A tyrosine sits in a short helix just ahead of the target's last strand, offering an aromatic ring for packing and polar groups for hydrogen bonds. The target is a DHH family phosphoesterase from Lactobacillales, possibly just one domain of it, and the binder is a 117-residue nanobody.

Target sequence: MTIYSTIIEKIREYDTIIIHRHQRPDPDAVGSQVGLQKLLQKNFPEKTIKVTGFNEPNLAWMAEMDQVSDQDYQGALVIVTDTANTARVDDDRYTQGDFLIKID

Starting nanobody: QVQLQESGGGLVQAGGSLRLSCKASGIILSYYQVTWYRQAPGKERELVALINSDGKTLTVDSVKGRFTISRDNVQNTVYLEMNNLKPEDTAVYYCNALLVELMEDYWGQGTQVTVSS

Backbone model:
Amino acid sequence: MTIYSTIIEKIREYDTIIIHRHQRPDPDAVGSQVGLQKLLQKNFPEKTIKVTGFNEPNLAWMAEMDQVSDQDYQGALVIVTDTANTARVDDDRYTQGDFLIKID
Amino acid sequence: QVQLQESGGGLVQAGGSLRLSCKASGIILSYYQVTWYRQAPGKERELVALINSDGKTLTVDSVKGRFTISRDNVQNTVYLEMNNLKPEDTAVYYCNALLVELMEDYWGQGTQVTVSS
């Protein structure tokens, strides 16, 4: 079962979705974050789906993060992907959305 | 010392009901996002239901209409009401309490749910 099919009903409730990952990500973490973004964009072209975090120079070949304003969090669904117990979430605004889902 | 204690699991026939409890000590559970996960043998752990500190909930499609998550702040406990149980619901069920502001969490030890046909 994909993460998309697991939480699809909650995703449908929001026009804006912001996806975070942990700080100092490896390629799998960036890949999961951006992969979810692209999947949601394909299935919901009317929604705003953004990825946020520090652009690690050694991973820029994979993707660059979106520009995410503080206003984007108003009424947004926040998804946090693959957070290690000892790593902090990249971009501390993840607490400012309407609903938060952590995905392992 | 923080502790989450799951209870209420057991063996039940298909179509039956169970109520799981996740009782916390050492934290005020209403400040936490509480998630029920389950893991069947040979499968990855999966999210089942969650309740945020503000009371908003999510229940995954596979159990929607059958499972209900709720919180009792007086008892410092979160519940998972499981109705119309099916053999595919057989798993170890874990509760997780996440303090979103710090992304710090605690896990229970798990409680076995076995649904016979």

Numbering runs sequentially along each chain, not by an antibody scheme. All structures here are computed, and the effect of each replacement is inferred from those predictions rather than measured. Every variant is built on and compared with the best design so far, called the reference. The first reference is the starting nanobody, which has no reliably predicted binding position.

## Variant 1: T57N+L98R

T57N+L98R ranks lower than the reference. It puts an amide in CDR2 and swaps a CDR3 leucine for a long, positively charged side chain. Neither design docks convincingly, so there are no contacts to explain the drop.

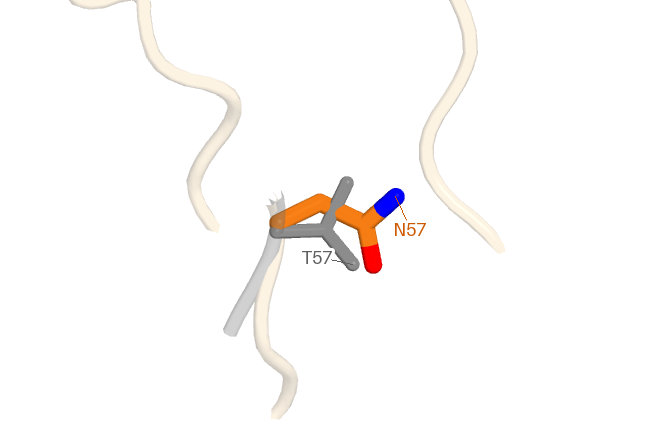
T57N with the old binder overlaid on the new pose, old side chain gray and new orange; target residues, blue in these close-ups, are too distant to appear. Each close-up shows one of several predicted models, with close polar atoms joined by dashes; some don't hold up in repeat predictions, and the text doesn't count them.

## Variant 2: L50F+L98Q

The pair L50F+L98Q is predicted to be deleterious. CDR2 gets a bulkier, rigid ring while CDR3 gets a polar amide. The placement stays uncertain, and the cost cannot be assigned to either replacement.

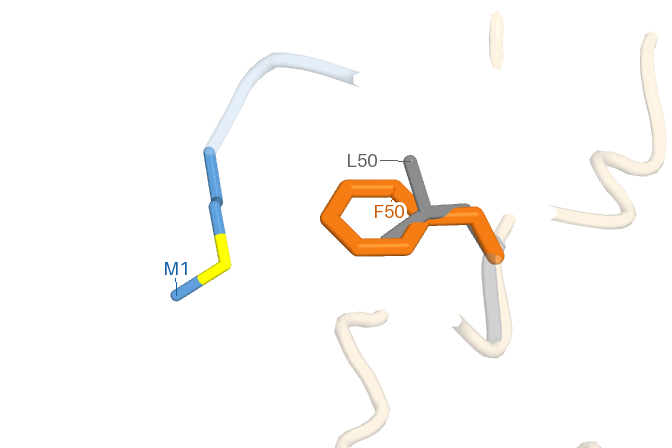
L50F near target M1, with the old binder overlaid on the new pose.

## Variant 3: L98E+L102M

L98E+L102M is inferior by the score. Both replacements are in CDR3, one adding negative charge and the other a more flexible hydrophobic chain. Again there is no trustworthy interface to interpret.

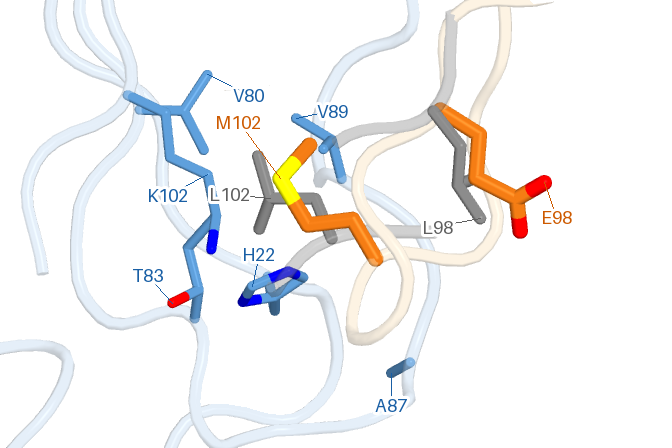
L98E and L102M with target H22, V80, T83, A87, V89 and K102, the old binder overlaid on the new pose.

## Variant 4: L58Y+E101Y

With L58Y+E101Y, the nanobody is expected to be a weaker binder. Tyrosines are common in antibody interfaces, but adding them to CDR2 and CDR3 here yields no settled binding mode. The starting sequence remains the reference.

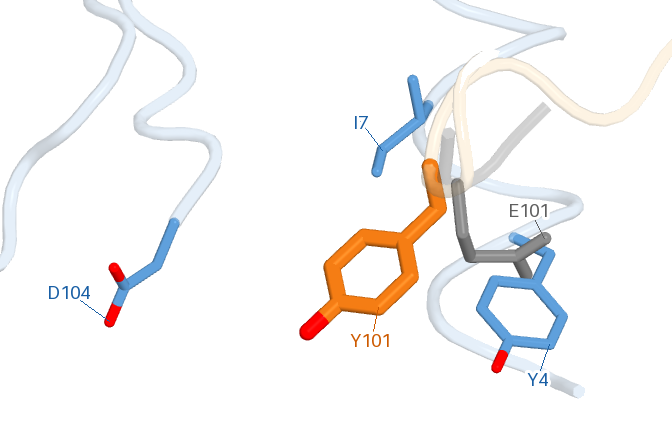
E101Y near target Y4, I7 and D104, with the old binder overlaid on the new pose.

## Variant 5: L50I

L50I ranks higher and becomes the reference. The complex now has a well-defined arrangement, with this CDR2 isoleucine against F99 and I101 on the target's last strand.

Leucine and isoleucine are isomers, so the difference is one of shape. Isoleucine branches next to the backbone and favors extended conformations, which may steady this part of CDR2 or fit the hydrophobic patch more closely. As the only replacement, it earns the credit.

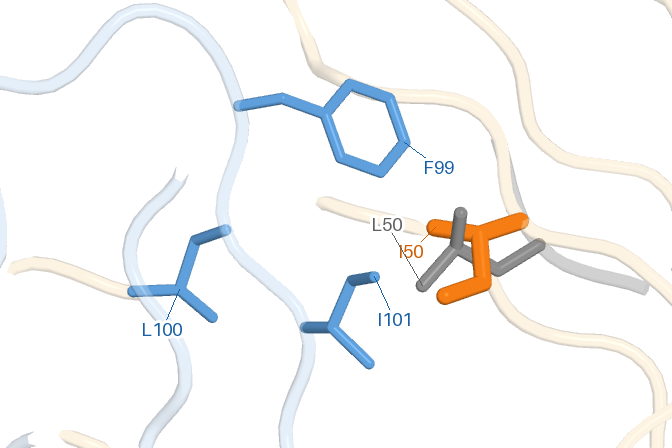
L50I beside target F99, L100 and I101.

## Variant 6: V100M

V100M ranks far lower. In the reference, this CDR3 valine rests against target Y94 and also makes a hydrogen bond to it involving the backbone. With methionine, the nanobody can no longer be placed reliably. Hydrophobicity alone is evidently not enough, and a compact, branched side chain probably holds the loop better against the tyrosine.

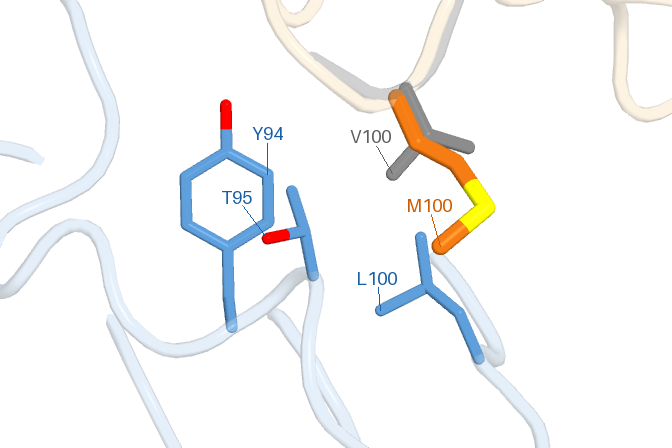
V100M with target Y94, T95 and L100.

## Variant 7: I50M+K56N

I50M+K56N is predicted to be strongly deleterious. Binder I50 covers target F99 and I101, while binder K56 lies along target D98 and F99 and forms a salt bridge with the aspartate. Methionine gives up the branched shape, and asparagine gives up both reach and charge. Either could account for the loss of a defined complex.

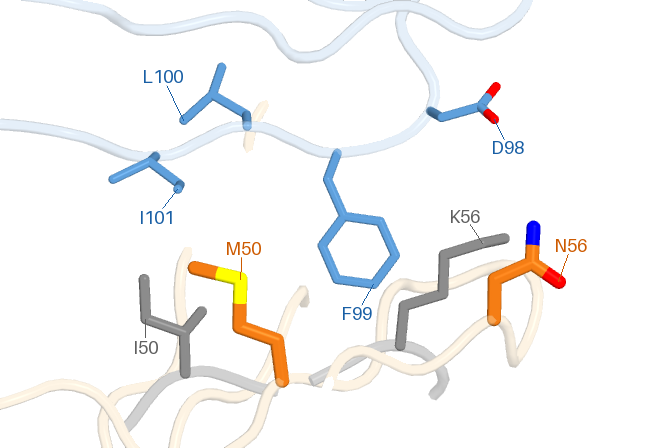
I50M and K56N with target D98, F99, L100 and I101.

## Variant 8: I28T

I28T is predicted to be neutral and is not carried forward. This CDR1 position makes no lasting contact with the target as either residue, which fits its tolerance of a polar group. Elsewhere, binder K64 loses its contact with target E9 at no apparent cost.

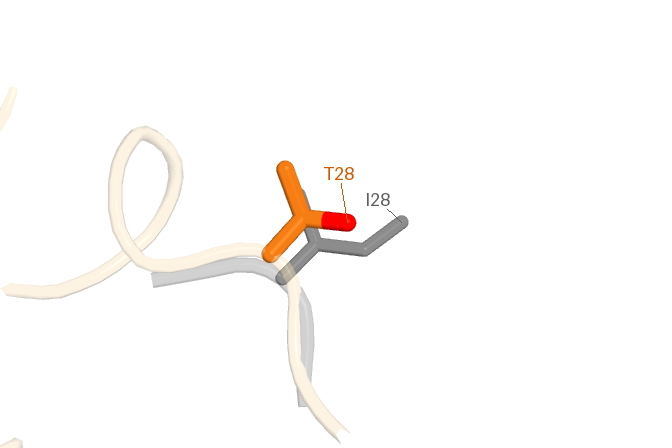
I28T, with no target residue near enough to draw.

## Variant 9: L58G+D105Q

L58G+D105Q is far inferior by the score. In the reference, CDR2's L58 bridges I7 and K10 on the target's first helix and F99 and I101 on its strand, while CDR3's D105 hydrogen-bonds to target N85. Glycine removes the bridging side chain and glutamine removes the charge. The docking becomes uncertain, and both replacements may contribute.

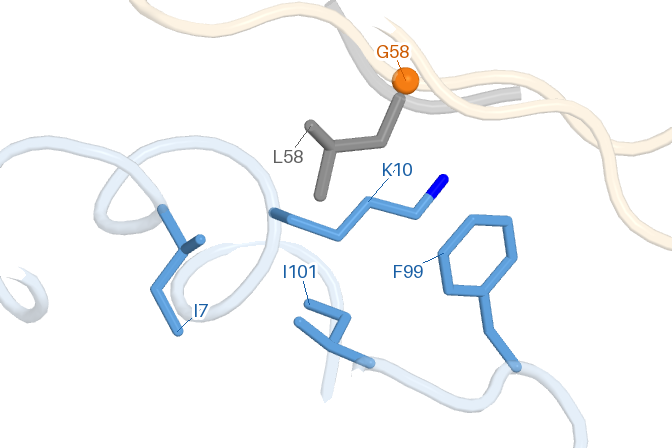
L58G laid onto the reference pose, with target I7, K10, F99 and I101.

## Variant 10: L58A+L98E

A much weaker binder is expected from L58A+L98E, which has no dependable placement. Alanine's methyl is too short to span the helix and strand as leucine does. Binder L98 only grazes target K102, so a glutamate there might seem a natural partner for the lysine, but any benefit fails to show in this pairing.

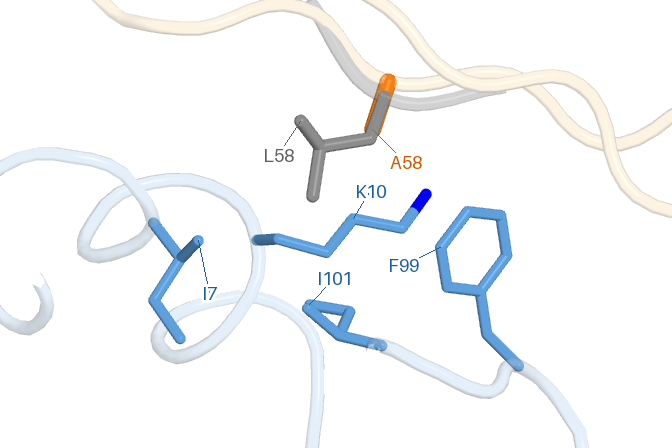
L58A laid onto the reference pose, with target I7, K10, F99 and I101.

## Variant 11: L58G+L98A

L58G+L98A also ranks far lower and leaves the complex unresolved. Trimming binder L98 removes little direct contact, whereas glycine at 58 empties the space between the target's helix and strand. Shrinking L58 is the common factor in variants 9 to 11, making it the likely cause, though it is never changed alone.

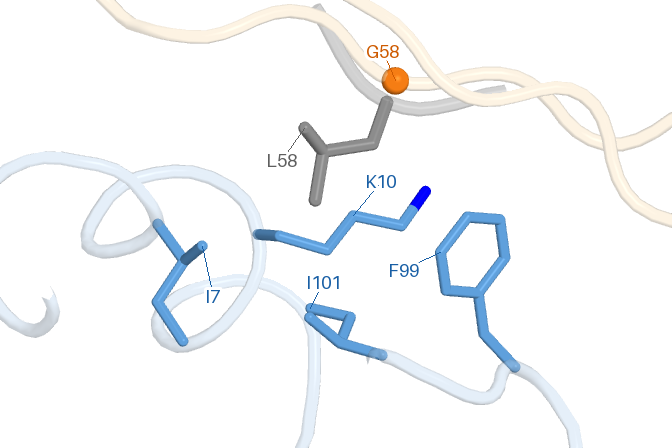
L58G laid onto the reference pose, among target I7, K10, F99 and I101.

## Variant 12: T57D+V100S

The prediction for T57D+V100S is strongly deleterious. Binder T57 has a backbone hydrogen bond with target K10, and binder V100 sits against target Y94. Aspartate might complement the lysine, but serine offers the aromatic ring little to pack on, and no clear binding mode survives. This fits a preference for valine at 100 without clearing the aspartate.

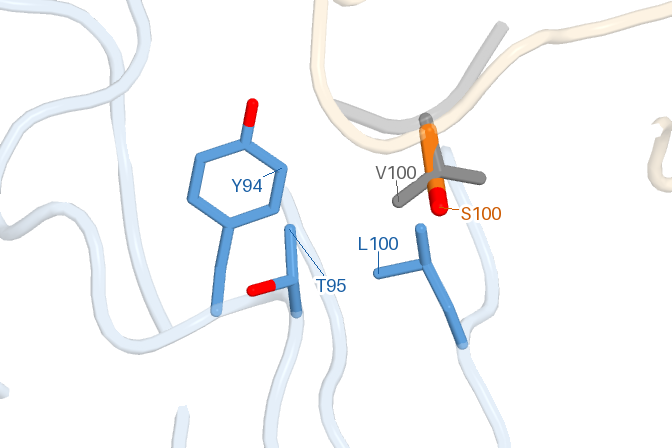
V100S with target Y94, T95 and L100.

## Variant 13: K56R+L98I

K56R+L98I is expected to bind much more weakly, although both replacements are conservative. Arginine could in principle keep the salt bridge to target D98, and binder L98 has only a glancing contact with target K102. Still, the model no longer settles on a placement. The contacts do not explain this; the broader arginine tip or an altered CDR3 conformation could be responsible.

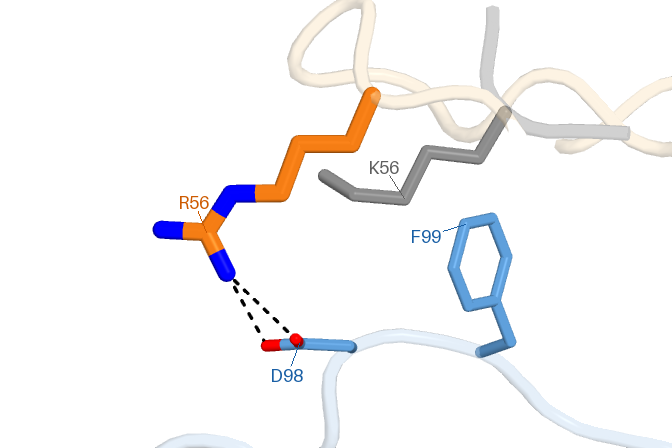
K56R beside target D98 and F99.

## Variant 14: T57F+M103W

T57F+M103W is far superior by the score, and both replacements enter the reference. Binder M103 touches target V89, Y94 and K102; tryptophan keeps those partners and also reaches target V80 and L100. Its broad ring plausibly fills this largely hydrophobic hollow better. Binder D105 gains a salt bridge with target K102, while the binder's K64 loses contact with target E9.

Binder F57 retains the backbone hydrogen bond to target K10. The visible gains are around the tryptophan, but this variant cannot separate the two contributions.

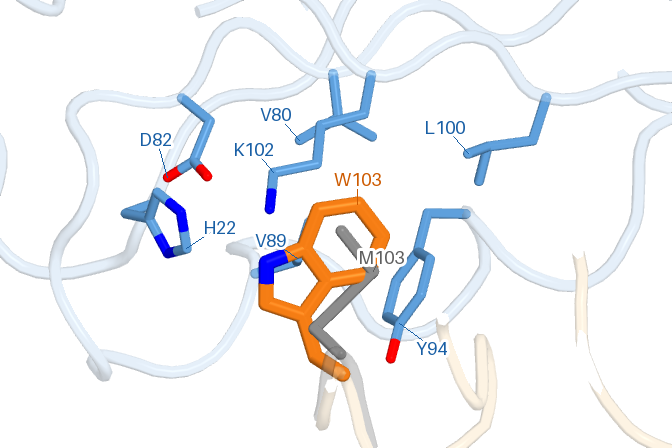
M103W with target H22, V80, D82, V89, Y94, L100 and K102.

## Variant 15: D54K+F57T

D54K+F57T ranks far below the new reference. Binder position 54 has no stable target contact with either charge. The restored threonine loses the hydrogen bond to target K10 and merely brushes target F99.

The nanobody shifts, losing its L58 contact with target I7 and its V60 and D61 contacts with target T6. New contacts, from binder L47 to target K10, binder N52 to the target D98 backbone and binder D61 to target R12, apparently do not compensate. Since threonine supported the K10 bond earlier, the charge reversal may share the blame.

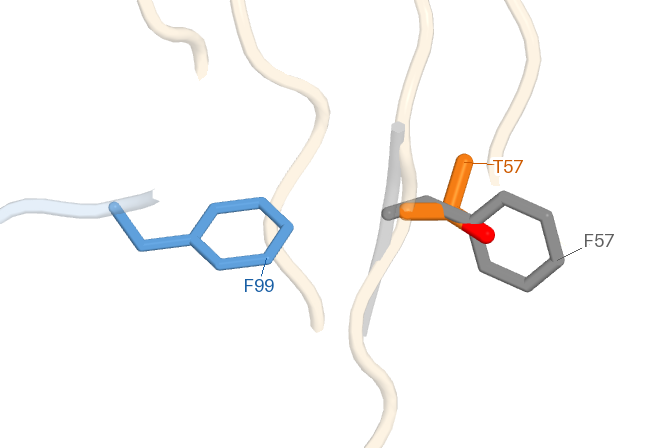
F57T near target F99, with the old binder overlaid on the new pose.

## Variant 16: N52F+L58V

N52F+L58V is much inferior by the score, with no credible docked position. In the reference, both CDR2 residues touch target F99. A phenylalanine at 52 may crowd that ring, while valine at 58 may be too short to bridge from it to the target's first helix.

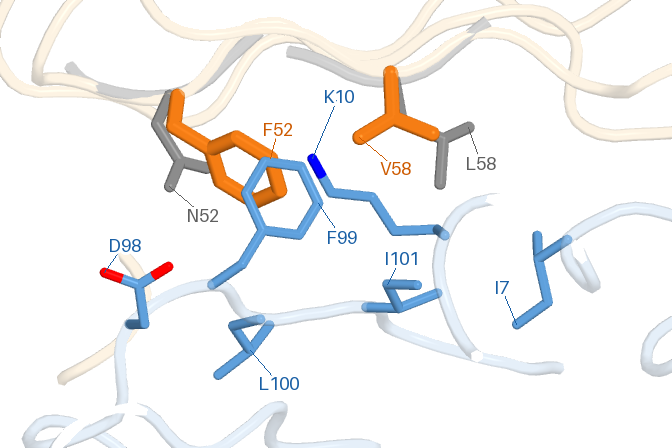
N52F and L58V laid onto the reference pose, with target I7, K10, D98, F99, L100 and I101.

## Variant 17: Q33M+L58I

Q33M+L58I is predicted to be strongly deleterious. In CDR1, Q33 hydrogen-bonds to the backbone of target L100, whereas methionine lacks the amide and makes only faint contact. Binder I58 still meets target K10, F99 and I101 but misses I7.

As the nanobody shifts, its K56 stops packing against target D98 and its F57 loses the bond to target K10. The leucine-to-isoleucine swap that helps at 50 may not suit 58, though the missing glutamine could matter as much.

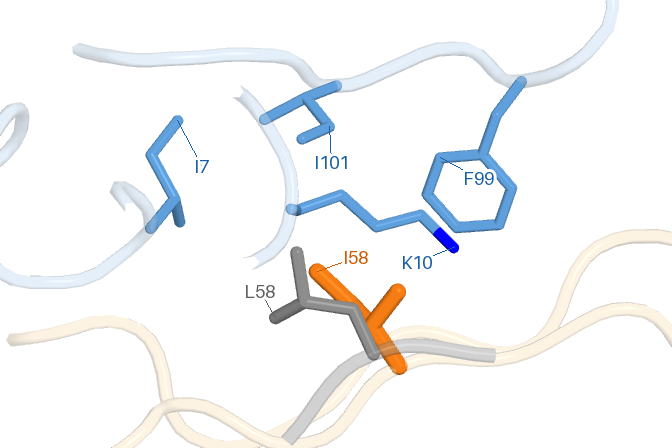
L58I with target I7, K10, F99 and I101.

## Variant 18: N52S+L102S

N52S+L102S ranks higher, and both replacements are kept. Binder S52 lies against target F99 as the asparagine did, and binder position 102 stays at the fringe of target Y94. With the partners unchanged, the contacts give no clear reason for the gain. Less crowding at 52 or less exposed hydrophobic surface at 102 is plausible.

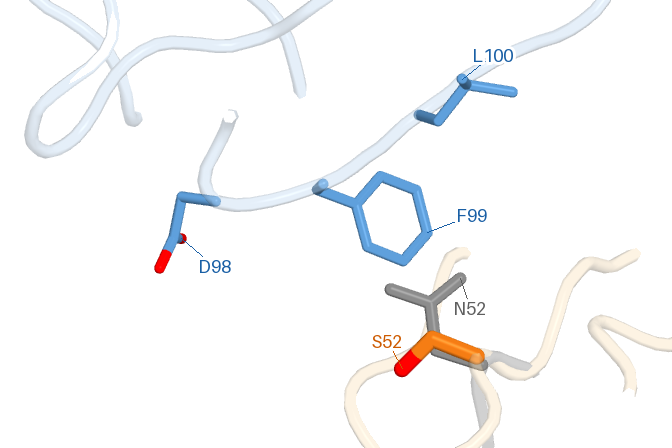
N52S with target D98, F99 and L100.

## The resulting design

Variant 18 is the overall best. It carries L50I+N52S+T57F+L102S+M103W, ranks far higher than the start and has a confidently predicted interface.

Final nanobody: QVQLQESGGGLVQAGGSLRLSCKASGIILSYYQVTWYRQAPGKERELVAIISSDGKFLTVDSVKGRFTISRDNVQNTVYLEMNNLKPEDTAVYYCNALLVESWEDYWGQGTQVTVSS

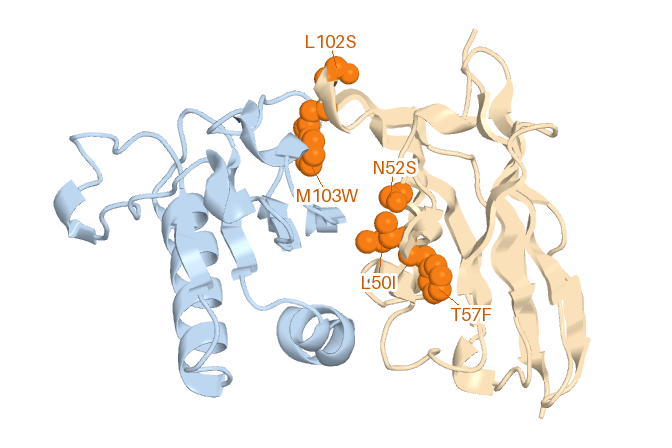
The final complex, target pale blue and binder pale orange, with side chains that differ from the start as orange spheres.

## What this target wants

The predictions favor hydrophobic side chains of particular shapes in two areas. Over target F99 and I101, they favor isoleucine at binder position 50 and a leucine at 58 that also reaches target I7 and K10. Around target Y94, they favor a compact valine at binder position 100 and a large aromatic at 103, where tryptophan also meets target V80, T83, V89, L100 and K102. Tryptophan arrived with F57, and S52 with S102, so those preferences rest on pairs.

Polar contacts frame this packing. Binder K56 and D105 form salt bridges with target D98 and K102, respectively. Hydrogen bonds involving backbone link binder Q33 to target L100, binder F57 to target K10, and binder V100 and E101 to target Y94. Framework residues V60 and D61 rest on target T6, although D61 also lies near the like-charged target E9, a possible repulsion that remains untested.

The predictions argue most directly against methionine at binder position 100. From paired replacements, they also advise against shortening or reshaping L58, putting bulk at 52, replacing Q33 or K56, or reversing the charge at 54. Binder L98 deserves caution despite its marginal contact, since every variant that changes it ranks lower. Even conservative swaps near this interface need checking, because side-chain shape appears to matter as much as chemical class.